User: The target is restriction endonuclease subunit S, from bacteria; the binder is a 70-residue minibinder.
Target sequence: MSVWKKVKLGASCTKIGSGATPKGGATVYTNNGTSFIRSQNVYNLYFDYNGLTYISEEAADKLKGVSVLENDILLNITGDSVARTCIVPKAILPARVNQHVAIIRAKSELLNQRFLNYYLASPAMQVYMLNLT
Starting binder, the first template: MLSKKDKKRAEKILEFLEKAELEFDKLSPEANKKMRQLSRFSPDDDSEEAKKLRAEFEEKADKLARKTIR

Here is the predicted structure of the unmutated complex.
Amino acid sequence: MSVWKKVKLGASCTKIGSGATPKGGATVYTNNGTSFIRSQNVYNLYFDYNGLTYISEEAADKLKGVSVLENDILLNITGDSVARTCIVPKAILPARVNQHVAIIRAKSELLNQRFLNYYLASPAMQVYMLNLT
Amino acid sequence: MLSKKDKKRAEKILEFLEKAELEFDKLSPEANKKMRQLSRFSPDDDSEEAKKLRAEFEEKADKLARKTIR
Repeated sequence: MSVWKKVKLGASCTKIGSGATPKGGATVYTNNGTSFIRSQNVYNLYFDYNGLTYISEEAADKLKGVSVLENDILLNITGDSVARTCIVPKAILPARVNQHVAIIRAKSELLNQRFLNYYLASPAMQVYMLNLT
Repeated sequence: MLSKKDKKRAEKILEFLEKAELEFDKLSPEANKKMRQLSRFSPDDDSEEAKKLRAEFEEKADKLARKTIR
């Protein structure tokens, strides 16, 4: 029987934060390159490849602070899709996120990342996050 | 462009995530083994094994969430 105790989520993660949109207008968007994830790509427990955009290496280098790593949780924090959340597919890395998507990265020795994703996607958490004002 | 309301809600979500206290520490060794087994299935895998494992963890997670936000 495991010992049950409270864990502070912020202290148990190496990353909690949203991204940014690269400056430079349409020229930063390319047909291939670094994946640029927007809220439309994130659904509960799955990633939607429709409309996935890409940015140049130059633009991606300016966004290193919002780099997506393997097993990251993506969470929508603005708009009509708030609270949708999934783990990023490995196949689309390297990637960056815009300001509408947050990255959540647990310390593996403290929290199981996939279980954290189920927690965030749970009905109770979904209702809670949607109703924050 | 974010509305004032959207920006405020986003800030509250991030603040909640930073400050939330979850009532679990680590999955047991058995639960971790099951989670590793589950991670090998694609999200849309509808095998009986995948569905059973998924349902088990979905239920555990929701029970935890209800405790956390009460």
Structures and binding outcomes here are all computed, none of them measured. The first mutant carries asparagine 32 to glutamine in helix 2, and alanine 61 to leucine and alanine 65 to serine in helix 3. How does it fare?

Advisor: Its predicted affinity is far lower, so the template stays. In the template, the binder's Ala61 lies against the target's Phe115, Tyr118 and Tyr119; Leu61 keeps only Tyr118. Ser65 gives up Tyr119 and Met125, and Gln32 loses a hydrogen bond to the target's Asn112. Leucine may simply be too bulky for alanine's place, but the three substitutions can't be separated.

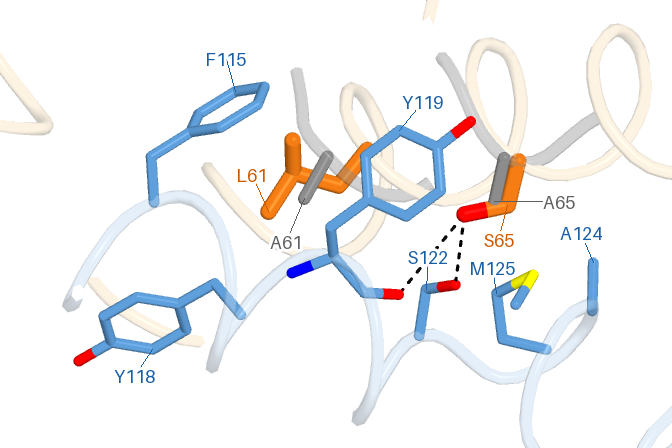
Alanine 61 to leucine and alanine 65 to serine, with old side chains in gray, new ones in orange and target residues, including Phe115, Tyr118 and Tyr119, in blue. The close-ups each come from a single predicted structure, whose polar contacts are dashed; the discussion ignores those that don't recur across predictions.

User: Same template: aspartate 25 to lysine in the loop after helix 1, methionine 35 to alanine in helix 2, and isoleucine 69 to phenylalanine near the C-terminus?

Advisor: This mutant is predicted to bind much worse, and the template is kept. Met35 covers the target's Arg114, Phe115 and Tyr118, and Ala35 hardly meets the target at all, probably because its side chain is too short. Lys25 rests on the target's Trp4, and Phe69 trades Ala124 for Met125 while holding Tyr128. The loss at 35 is the most visible, though not proven to be the cause.

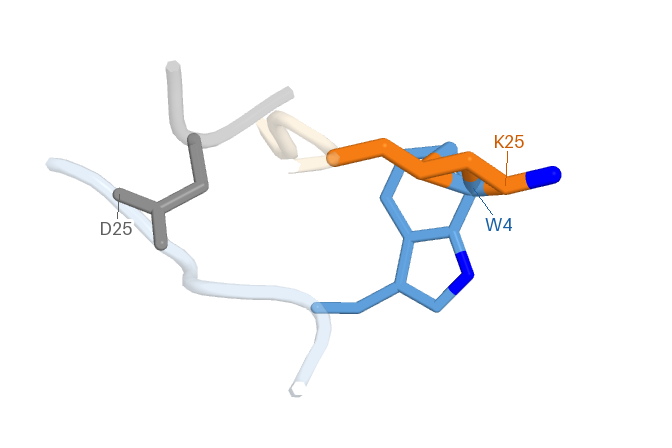
Aspartate 25 to lysine near the target's Trp4, with the old binder laid onto the new pose.

User: Next, glutamate 18 to lysine at the end of helix 1, alanine 20 to valine just after it, and proline 43 to serine in the loop between helices 2 and 3?

Advisor: A predicted gain, and this mutant becomes the template. The contacts don't really explain it. Position 18 still pairs backbone to backbone with the target's Gly10 and lies on Ile16; position 20 does the same with Leu9; and Ser43 is as marginal as Pro43 was. Small shifts appear elsewhere: the binder's Leu2 reaches the target's Gln99, Ile13 reaches Val82 and Phe16 reaches Met129, while Arg9 leaves Leu132.

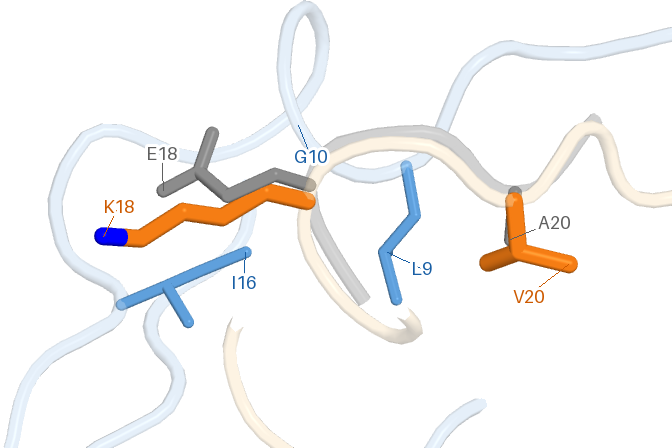
Alanine 20 to valine and glutamate 18 to lysine, beside the target's Leu9, Gly10 and Ile16.

User: On that new template, aspartate 6 to tyrosine and isoleucine 13 to tyrosine in helix 1, glutamate 23 to aspartate in the following loop, and serine 39 to glutamate in helix 2?

Advisor: The modelled interaction gets weaker, so the template is unchanged. Yet several contacts grow: Tyr13 keeps the target's Ile77, Val82 and Thr133 and adds Leu132 and a hydrogen bond to the backbone of Met129, and Glu39 forms a salt bridge with Arg114. Asp23 stays on Lys6. On the other side, Tyr6 loses Asp6's hydrogen bond to the backbone of the target's Gly79, and the binder's Arg9 loses its own there. Those lost polar contacts may outweigh the additions.

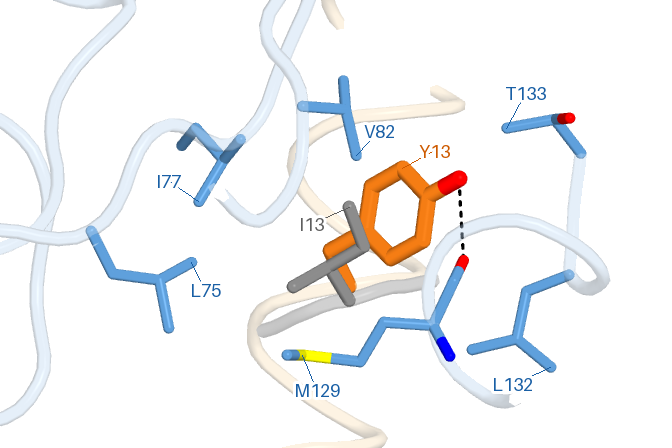
Isoleucine 13 to tyrosine, among the target's Ile77, Val82, Met129, Leu132 and Thr133.

User: Then arginine 9 to lysine in helix 1, aspartate 25 to lysine again, and alanine 61 to asparagine in helix 3?

Advisor: Predicted affinity drops by a large margin; the template holds. Arg9 hydrogen-bonds to the target's Thr133 and the backbone of Gly79, and lies on Val82. Lys9 keeps only packing on Thr133. Asn61 swaps the target's Phe115, Tyr118 and Tyr119 for Pro123, perhaps because a polar side chain suits that aromatic patch poorly. Position 25 touches Trp4 before and after. Either of the first two losses could matter, and the mutant doesn't say which does.

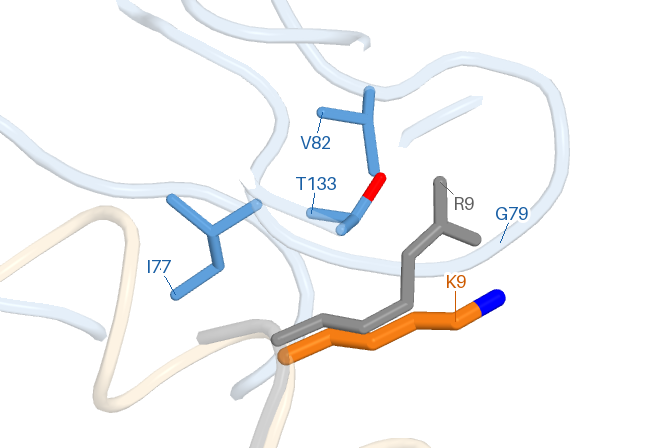
Arginine 9 to lysine, near the target's Ile77, Gly79, Val82 and Thr133.

User: What about lysine 18 back to glutamate, aspartate 25 to lysine, asparagine 32 to alanine, and lysine 60 to methionine in helix 3?

Advisor: It is predicted to bind worse, and the template stays put. Three of the four positions keep their contacts: 18 with the target's Gly10 and Ile16, 25 with Trp4, and 60 with Phe115. The clear change is at 32, where alanine, whose side chain cannot hydrogen-bond, loses the link to the target's Asn112. That may contribute, but a cost from the other three can't be excluded.

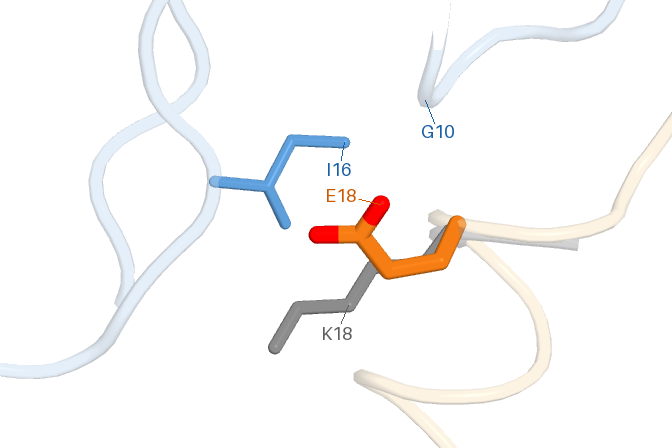
Lysine 18 to glutamate, beside the target's Gly10 and Ile16.

User: Now leucine 2 to phenylalanine at the N-terminus, alanine 10 to valine in helix 1, leucine 27 to phenylalanine in the loop before helix 2, and arginine 66 to threonine late in helix 3?

Advisor: A large predicted loss, so the template is retained. Phe2 touches more than Leu2 did, adding the target's Thr78 and His100 to Gln99. Val10 still sits on Ile77, Phe27 keeps Phe115 but leaves Asn112, and position 66 is marginal either way. These contacts don't account for so large a drop. Three of the new side chains are bulkier, so crowding is possible, but that is a guess.

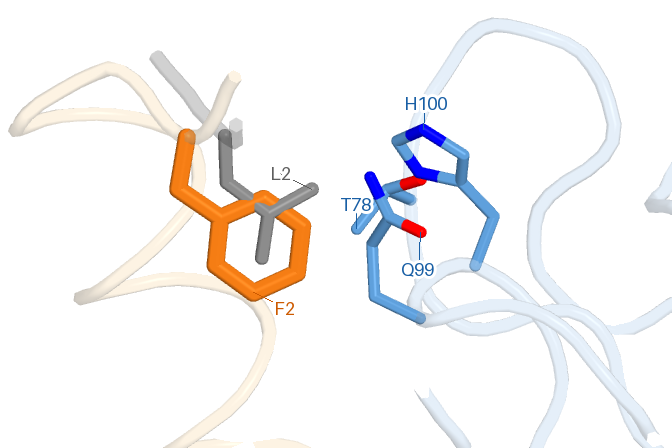
Leucine 2 to phenylalanine, near the target's Thr78, Gln99 and His100.

User: Aspartate 25 to valine, glutamate 58 to methionine in helix 3, and alanine 61 to glycine?

Advisor: Predicted affinity is higher, and this mutant is the new template. Met58 keeps the target's Tyr118 and spreads onto Ala121, Ser122 and Pro123; an uncharged, flexible side chain plausibly suits that mostly nonpolar surface better than glutamate. Val25 moves from the target's Trp4 to Leu111. Gly61 only grazes the residues Ala61 packed against. The gain belongs to the set, not to any one substitution.

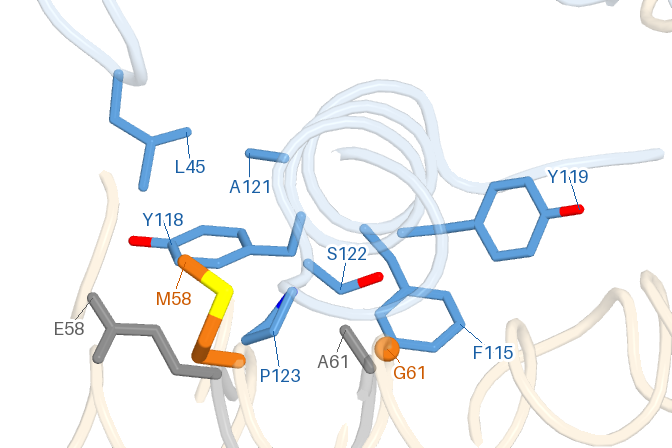
Glutamate 58 to methionine and alanine 61 to glycine, near the target's Tyr118, Ala121, Ser122 and Pro123.

User: From there, lysine 19 to glutamate at the end of helix 1, glutamate 23 and phenylalanine 24 both to proline in the loop, and methionine 35 to leucine in helix 2?

Advisor: This one is predicted to bind better and takes over as template. Lys19 was barely in contact with the target's Lys8, whereas Glu19 forms a salt bridge with it, a sensible exchange of like charges for opposite ones. Leu35 holds Arg114 and picks up Asn112, though it leaves Phe115. The two prolines touch less than their predecessors: Pro23 only brushes Lys5 and Lys6, and Pro24 gives up Trp4. How much each substitution adds is unknown.

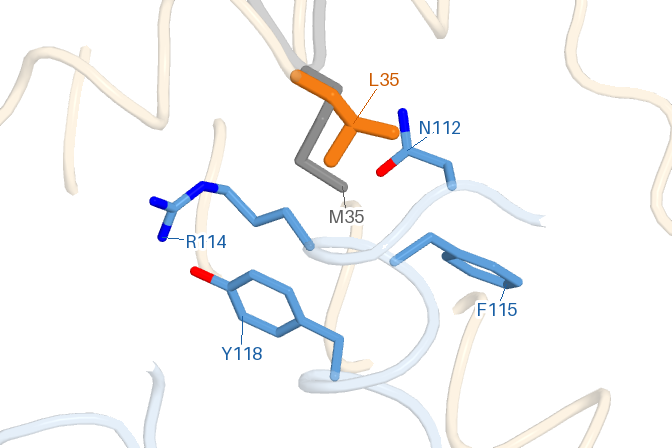
Methionine 35 to leucine, near the target's Asn112, Arg114, Phe115 and Tyr118.

User: Suppose lysine 18 goes to glutamate, proline 24 to phenylalanine and glycine 61 to alanine?

Advisor: The modelled interaction weakens, and the template remains. All three restore starting residues, and contacts are even gained: Phe24 lands on the target's Leu111, and Ala61 packs again on Phe115, Tyr118 and Tyr119. Glu18 touches what Lys18 touched. Meanwhile the binder's Val25 loses Leu111, and Lys12 loses its hydrogen bond to the backbone of Thr133. Phe24 may be crowding Val25 off Leu111, but the set can't be untangled.

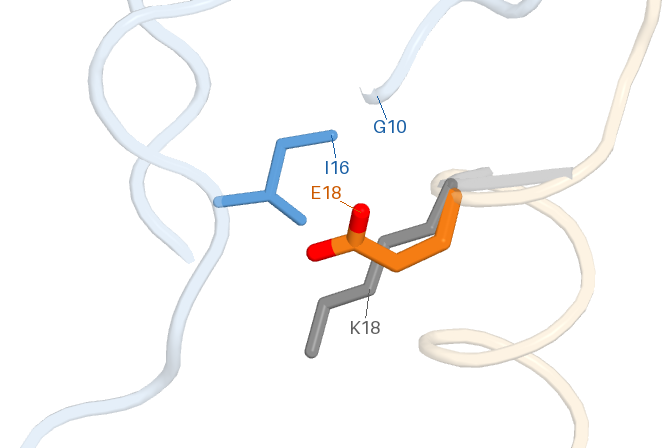
Lysine 18 to glutamate, beside the target's Gly10 and Ile16, in the newer template.

User: Leucine 22 to alanine in the loop, serine 39 to glycine in helix 2, and phenylalanine 57 to proline in helix 3?

Advisor: Predicted affinity falls far below the template's, which stays. Ala22 keeps its backbone pairing with the target's Val7 and even packs on Leu9 and Leu111. Gly39 nearly loses Arg114, and Pro57 nearly loses Tyr118. Proline tends to disrupt a helix, so position 57 is a plausible source of trouble, though not an isolated one.

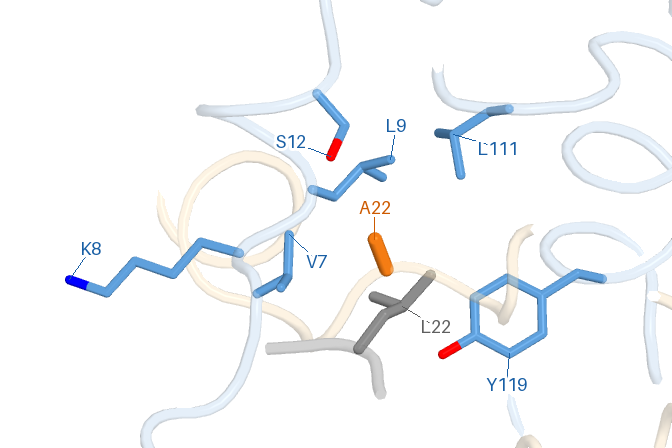
Leucine 22 to alanine, near the target's Val7, Leu9, Leu111 and Tyr119.

User: Valine 25 to asparagine, asparagine 32 to glutamine, leucine 38 to methionine in helix 2, and leucine 64 to tyrosine in helix 3?

Advisor: Much worse, by prediction; no change of template. Asn25 loses the target's Leu111 and Phe115, as might be expected of a polar side chain replacing a greasy one. Tyr64 loses Phe115 and Tyr119, and Gln32 finds no lasting contact where Asn32 had only a marginal one. Met38 stays on Tyr118 but leaves Arg114. With so many contacts gone, no single substitution can be blamed.

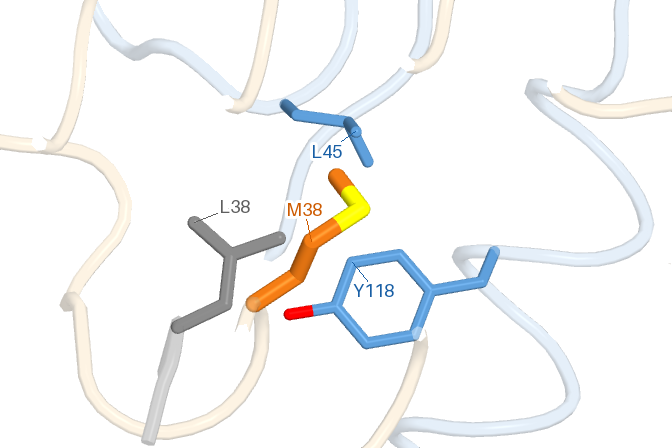
Leucine 38 to methionine near the target's Leu45 and Tyr118, with the old binder laid onto the new pose.

User: Leucine 2 to serine, aspartate 62 to phenylalanine in helix 3, and leucine 64 to proline?

Advisor: There is a large predicted loss, and the binder's modelled pose shifts as well; the template stands. Ser2 drops the target's Gln99 and His100, and Pro64 drops Phe115 and Tyr119. Phe62 moves onto Phe115, Tyr118 and Tyr119, abandoning Ser122, Pro123 and the hydrogen bond Asp62 made to the backbone of Ala124. A proline within helix 3 may again be disruptive, but all three positions lose something.

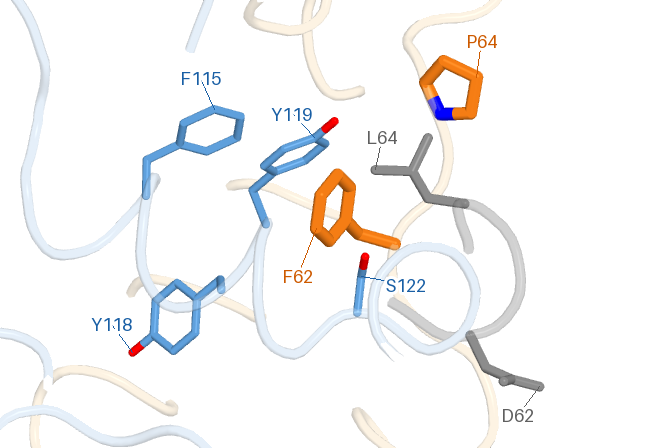
Aspartate 62 to phenylalanine and leucine 64 to proline, near the target's Phe115, Tyr118, Tyr119 and Ser122, with the old binder laid onto the new pose.

User: Phenylalanine 16 to tryptophan in helix 1, proline 24 to glutamate, and aspartate 62 to tryptophan?

Advisor: Predicted binding is far poorer, so the template is untouched. Trp16 keeps the target's Met125, Tyr128, Met129 and Leu132 and adds Leu120, and Glu24 settles on Lys5. Trp62 is the one with a clear loss: it lacks aspartate's acidic group, and the hydrogen bond to the backbone of Ala124 goes, along with Pro123. That may matter, but an oversized Trp16 can't be ruled out.

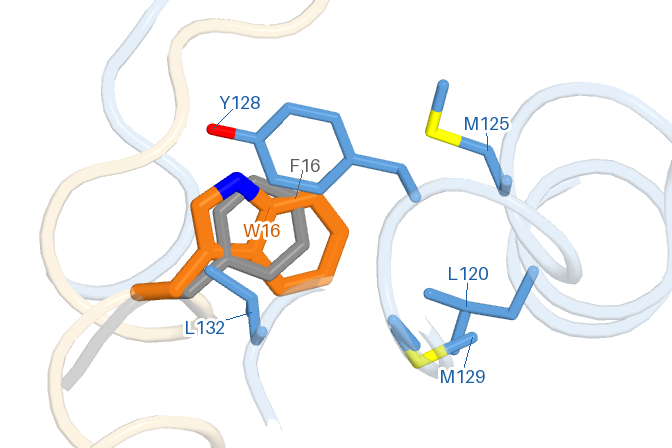
Phenylalanine 16 to tryptophan, among the target's Leu120, Met125, Tyr128, Met129 and Leu132.

User: Leucine 2 to isoleucine, leucine 38 to methionine, arginine 66 to histidine, and threonine 68 to alanine at the end of helix 3?

Advisor: Another steep predicted loss; the template carries on. Ile2 touches the target's Gln99 and His100 just as Leu2 did, and position 66 remains marginal. Met38 loses Arg114 but keeps Tyr118. Ala68, without threonine's hydroxyl, loses the hydrogen bond to Tyr119. These are modest changes for so big a drop, so the contacts explain it only in part.

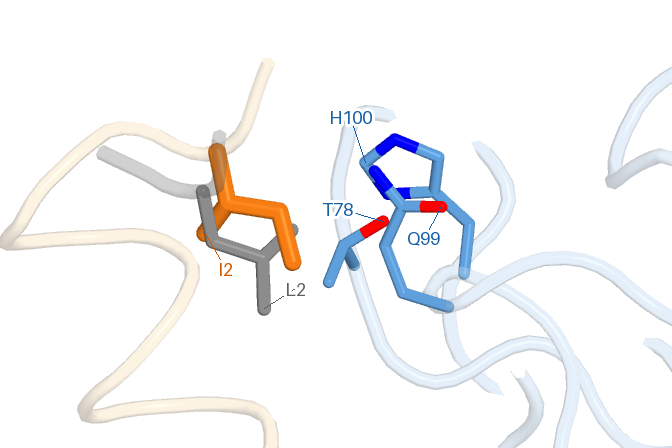
Leucine 2 to isoleucine, near the target's Thr78, Gln99 and His100.

User: Alanine 10 to asparagine, glutamate 19 to threonine, and leucine 27 to isoleucine?

Advisor: Predicted affinity is lower, and the template is kept. Thr19 has no charge to offer the target's Lys8, so the salt bridge disappears. Asn10 stays on Ile77, while Ile27 keeps Phe115 and loses Asn112. The binder's unchanged Arg9 also loses its hydrogen bonds to the backbones of Leu130 and Leu132. Which substitution brings that about is unclear.

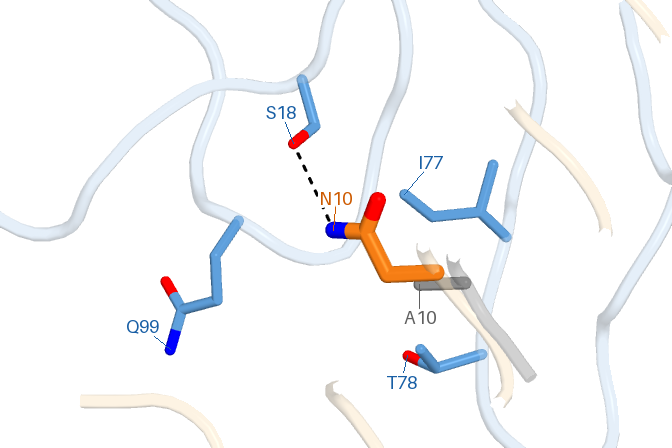
Alanine 10 to asparagine, near the target's Ser18, Ile77, Thr78 and Gln99.

User: Leucine 14 to isoleucine and phenylalanine 16 to leucine in helix 1, glutamate 21 to asparagine in the loop, and leucine 35 to phenylalanine?

Advisor: The mutant is predicted to bind far worse, leaving the template in place. Leu16, smaller and without a ring, keeps only the target's Leu132 and loses Met125, Tyr128 and Met129. Ile14 loses Ile77, and Asn21 loses Val7 and Lys8. Phe35, by contrast, gains Phe115 and Tyr118 while keeping Asn112 and Arg114, which evidently doesn't rescue the set.

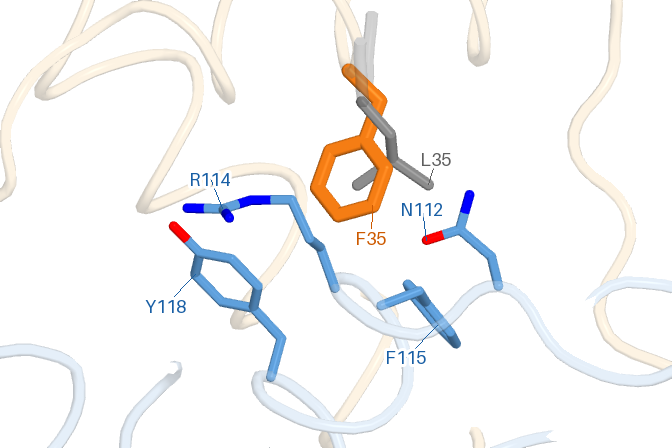
Leucine 35 to phenylalanine, near the target's Asn112, Arg114, Phe115 and Tyr118.

User: Glutamate 19 to arginine, leucine 22 to methionine, leucine 35 to phenylalanine, and leucine 64 to tyrosine?

Advisor: Far weaker in the model, and again the template stays. Arg19 puts a positive charge near the target's Lys8, where repulsion is likely, and the salt bridge is gone. The rest looks healthy: Met22 adds Leu9 and Tyr119, Phe35 adds Phe115 and Tyr118 though it leaves Asn112, and Tyr64 holds Phe115 and Tyr119. Position 19 is the clearest loss, but it isn't tested alone.

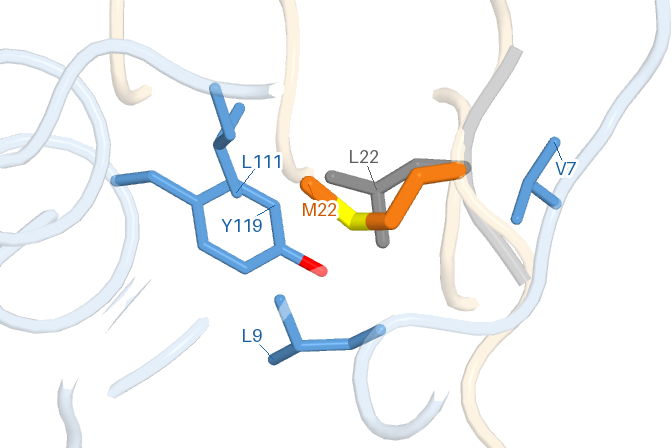
Leucine 22 to methionine, near the target's Val7, Leu9, Leu111 and Tyr119.

User: Arginine 9 to leucine and lysine 12 to phenylalanine in helix 1, with arginine 54 to asparagine in helix 3?

Advisor: A predicted loss, and the template survives. Arg9 hydrogen-bonds to the backbones of the target's Gly79, Leu130 and Leu132; leucine's side chain can't, and Leu9 is left with Thr133. Phe12 loses Lys12's hydrogen bond to the backbone of Thr133 and barely meets Leu132. Asn54 gains a hydrogen bond to Tyr118, which doesn't make up the difference.

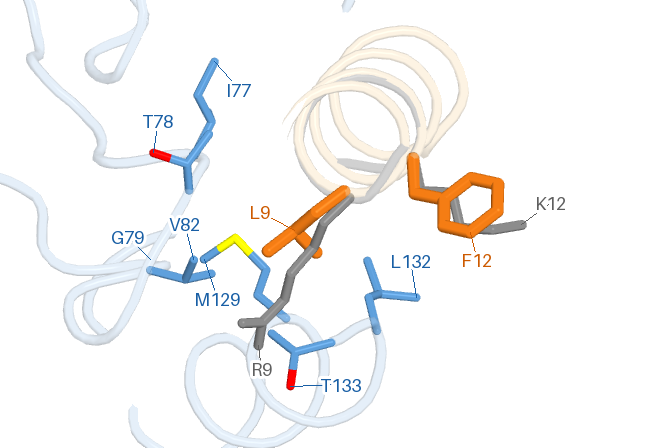
Arginine 9 to leucine and lysine 12 to phenylalanine, near the target's Gly79, Val82, Leu132 and Thr133.

User: Which design stands as the overall best?

Advisor: The template set by the mutant with Glu19, Pro23, Pro24 and Leu35, which also carries Lys18, Val20, Ser43, Val25, Met58 and Gly61 from earlier. Its predicted affinity is far higher than the starting design's, and its modelled interface is confident.
Best design: MLSKKDKKRAEKILEFLKEVELPPVKLSPEANKKLRQLSRFSSDDDSEEAKKLRAEFMEKGDKLARKTIR

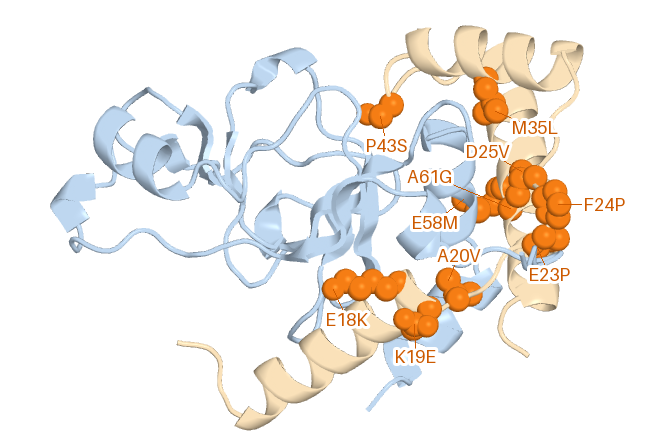
The whole complex, with the target in pale blue, the binder in pale orange and the side chains that differ from the start as orange spheres.

User: So what does this target want from a binder?

Advisor: The predictions favor a helix 1 that combines polar and greasy contacts. Arg9 and Lys12 reach backbone groups around the target's Gly79 and Leu130 to Thr133, and both replacements of Arg9 come in weaker mutants. Phe16 fills a pocket formed by Met125, Tyr128, Met129 and Leu132; neither tryptophan nor leucine appears in a better design. At position 19, an acidic residue suits the target's Lys8, while threonine and arginine lose that salt bridge.

In the loop, a small hydrophobic residue at 25 is favored over lysine or asparagine, and prolines at 23 and 24 are accepted. In helix 2, leucine at 35 does best; phenylalanine gains contacts there, yet both mutants carrying it are much weaker. In helix 3, the predictions favor methionine at 58, a very small residue at 61 and aspartate at 62, where its hydrogen bond to the backbone of Ala124 is lost to either large aromatic.

What to avoid, then, is bulk at 61, aromatics at 62, positive charge at 19 and proline inside helix 3. Counting contacts is also a poor guide, since several weaker mutants gain them. Nearly all of this comes from substitutions made together, so each preference is a lead to test alone, and lysine 18, favored without any visible change in contacts, most of all.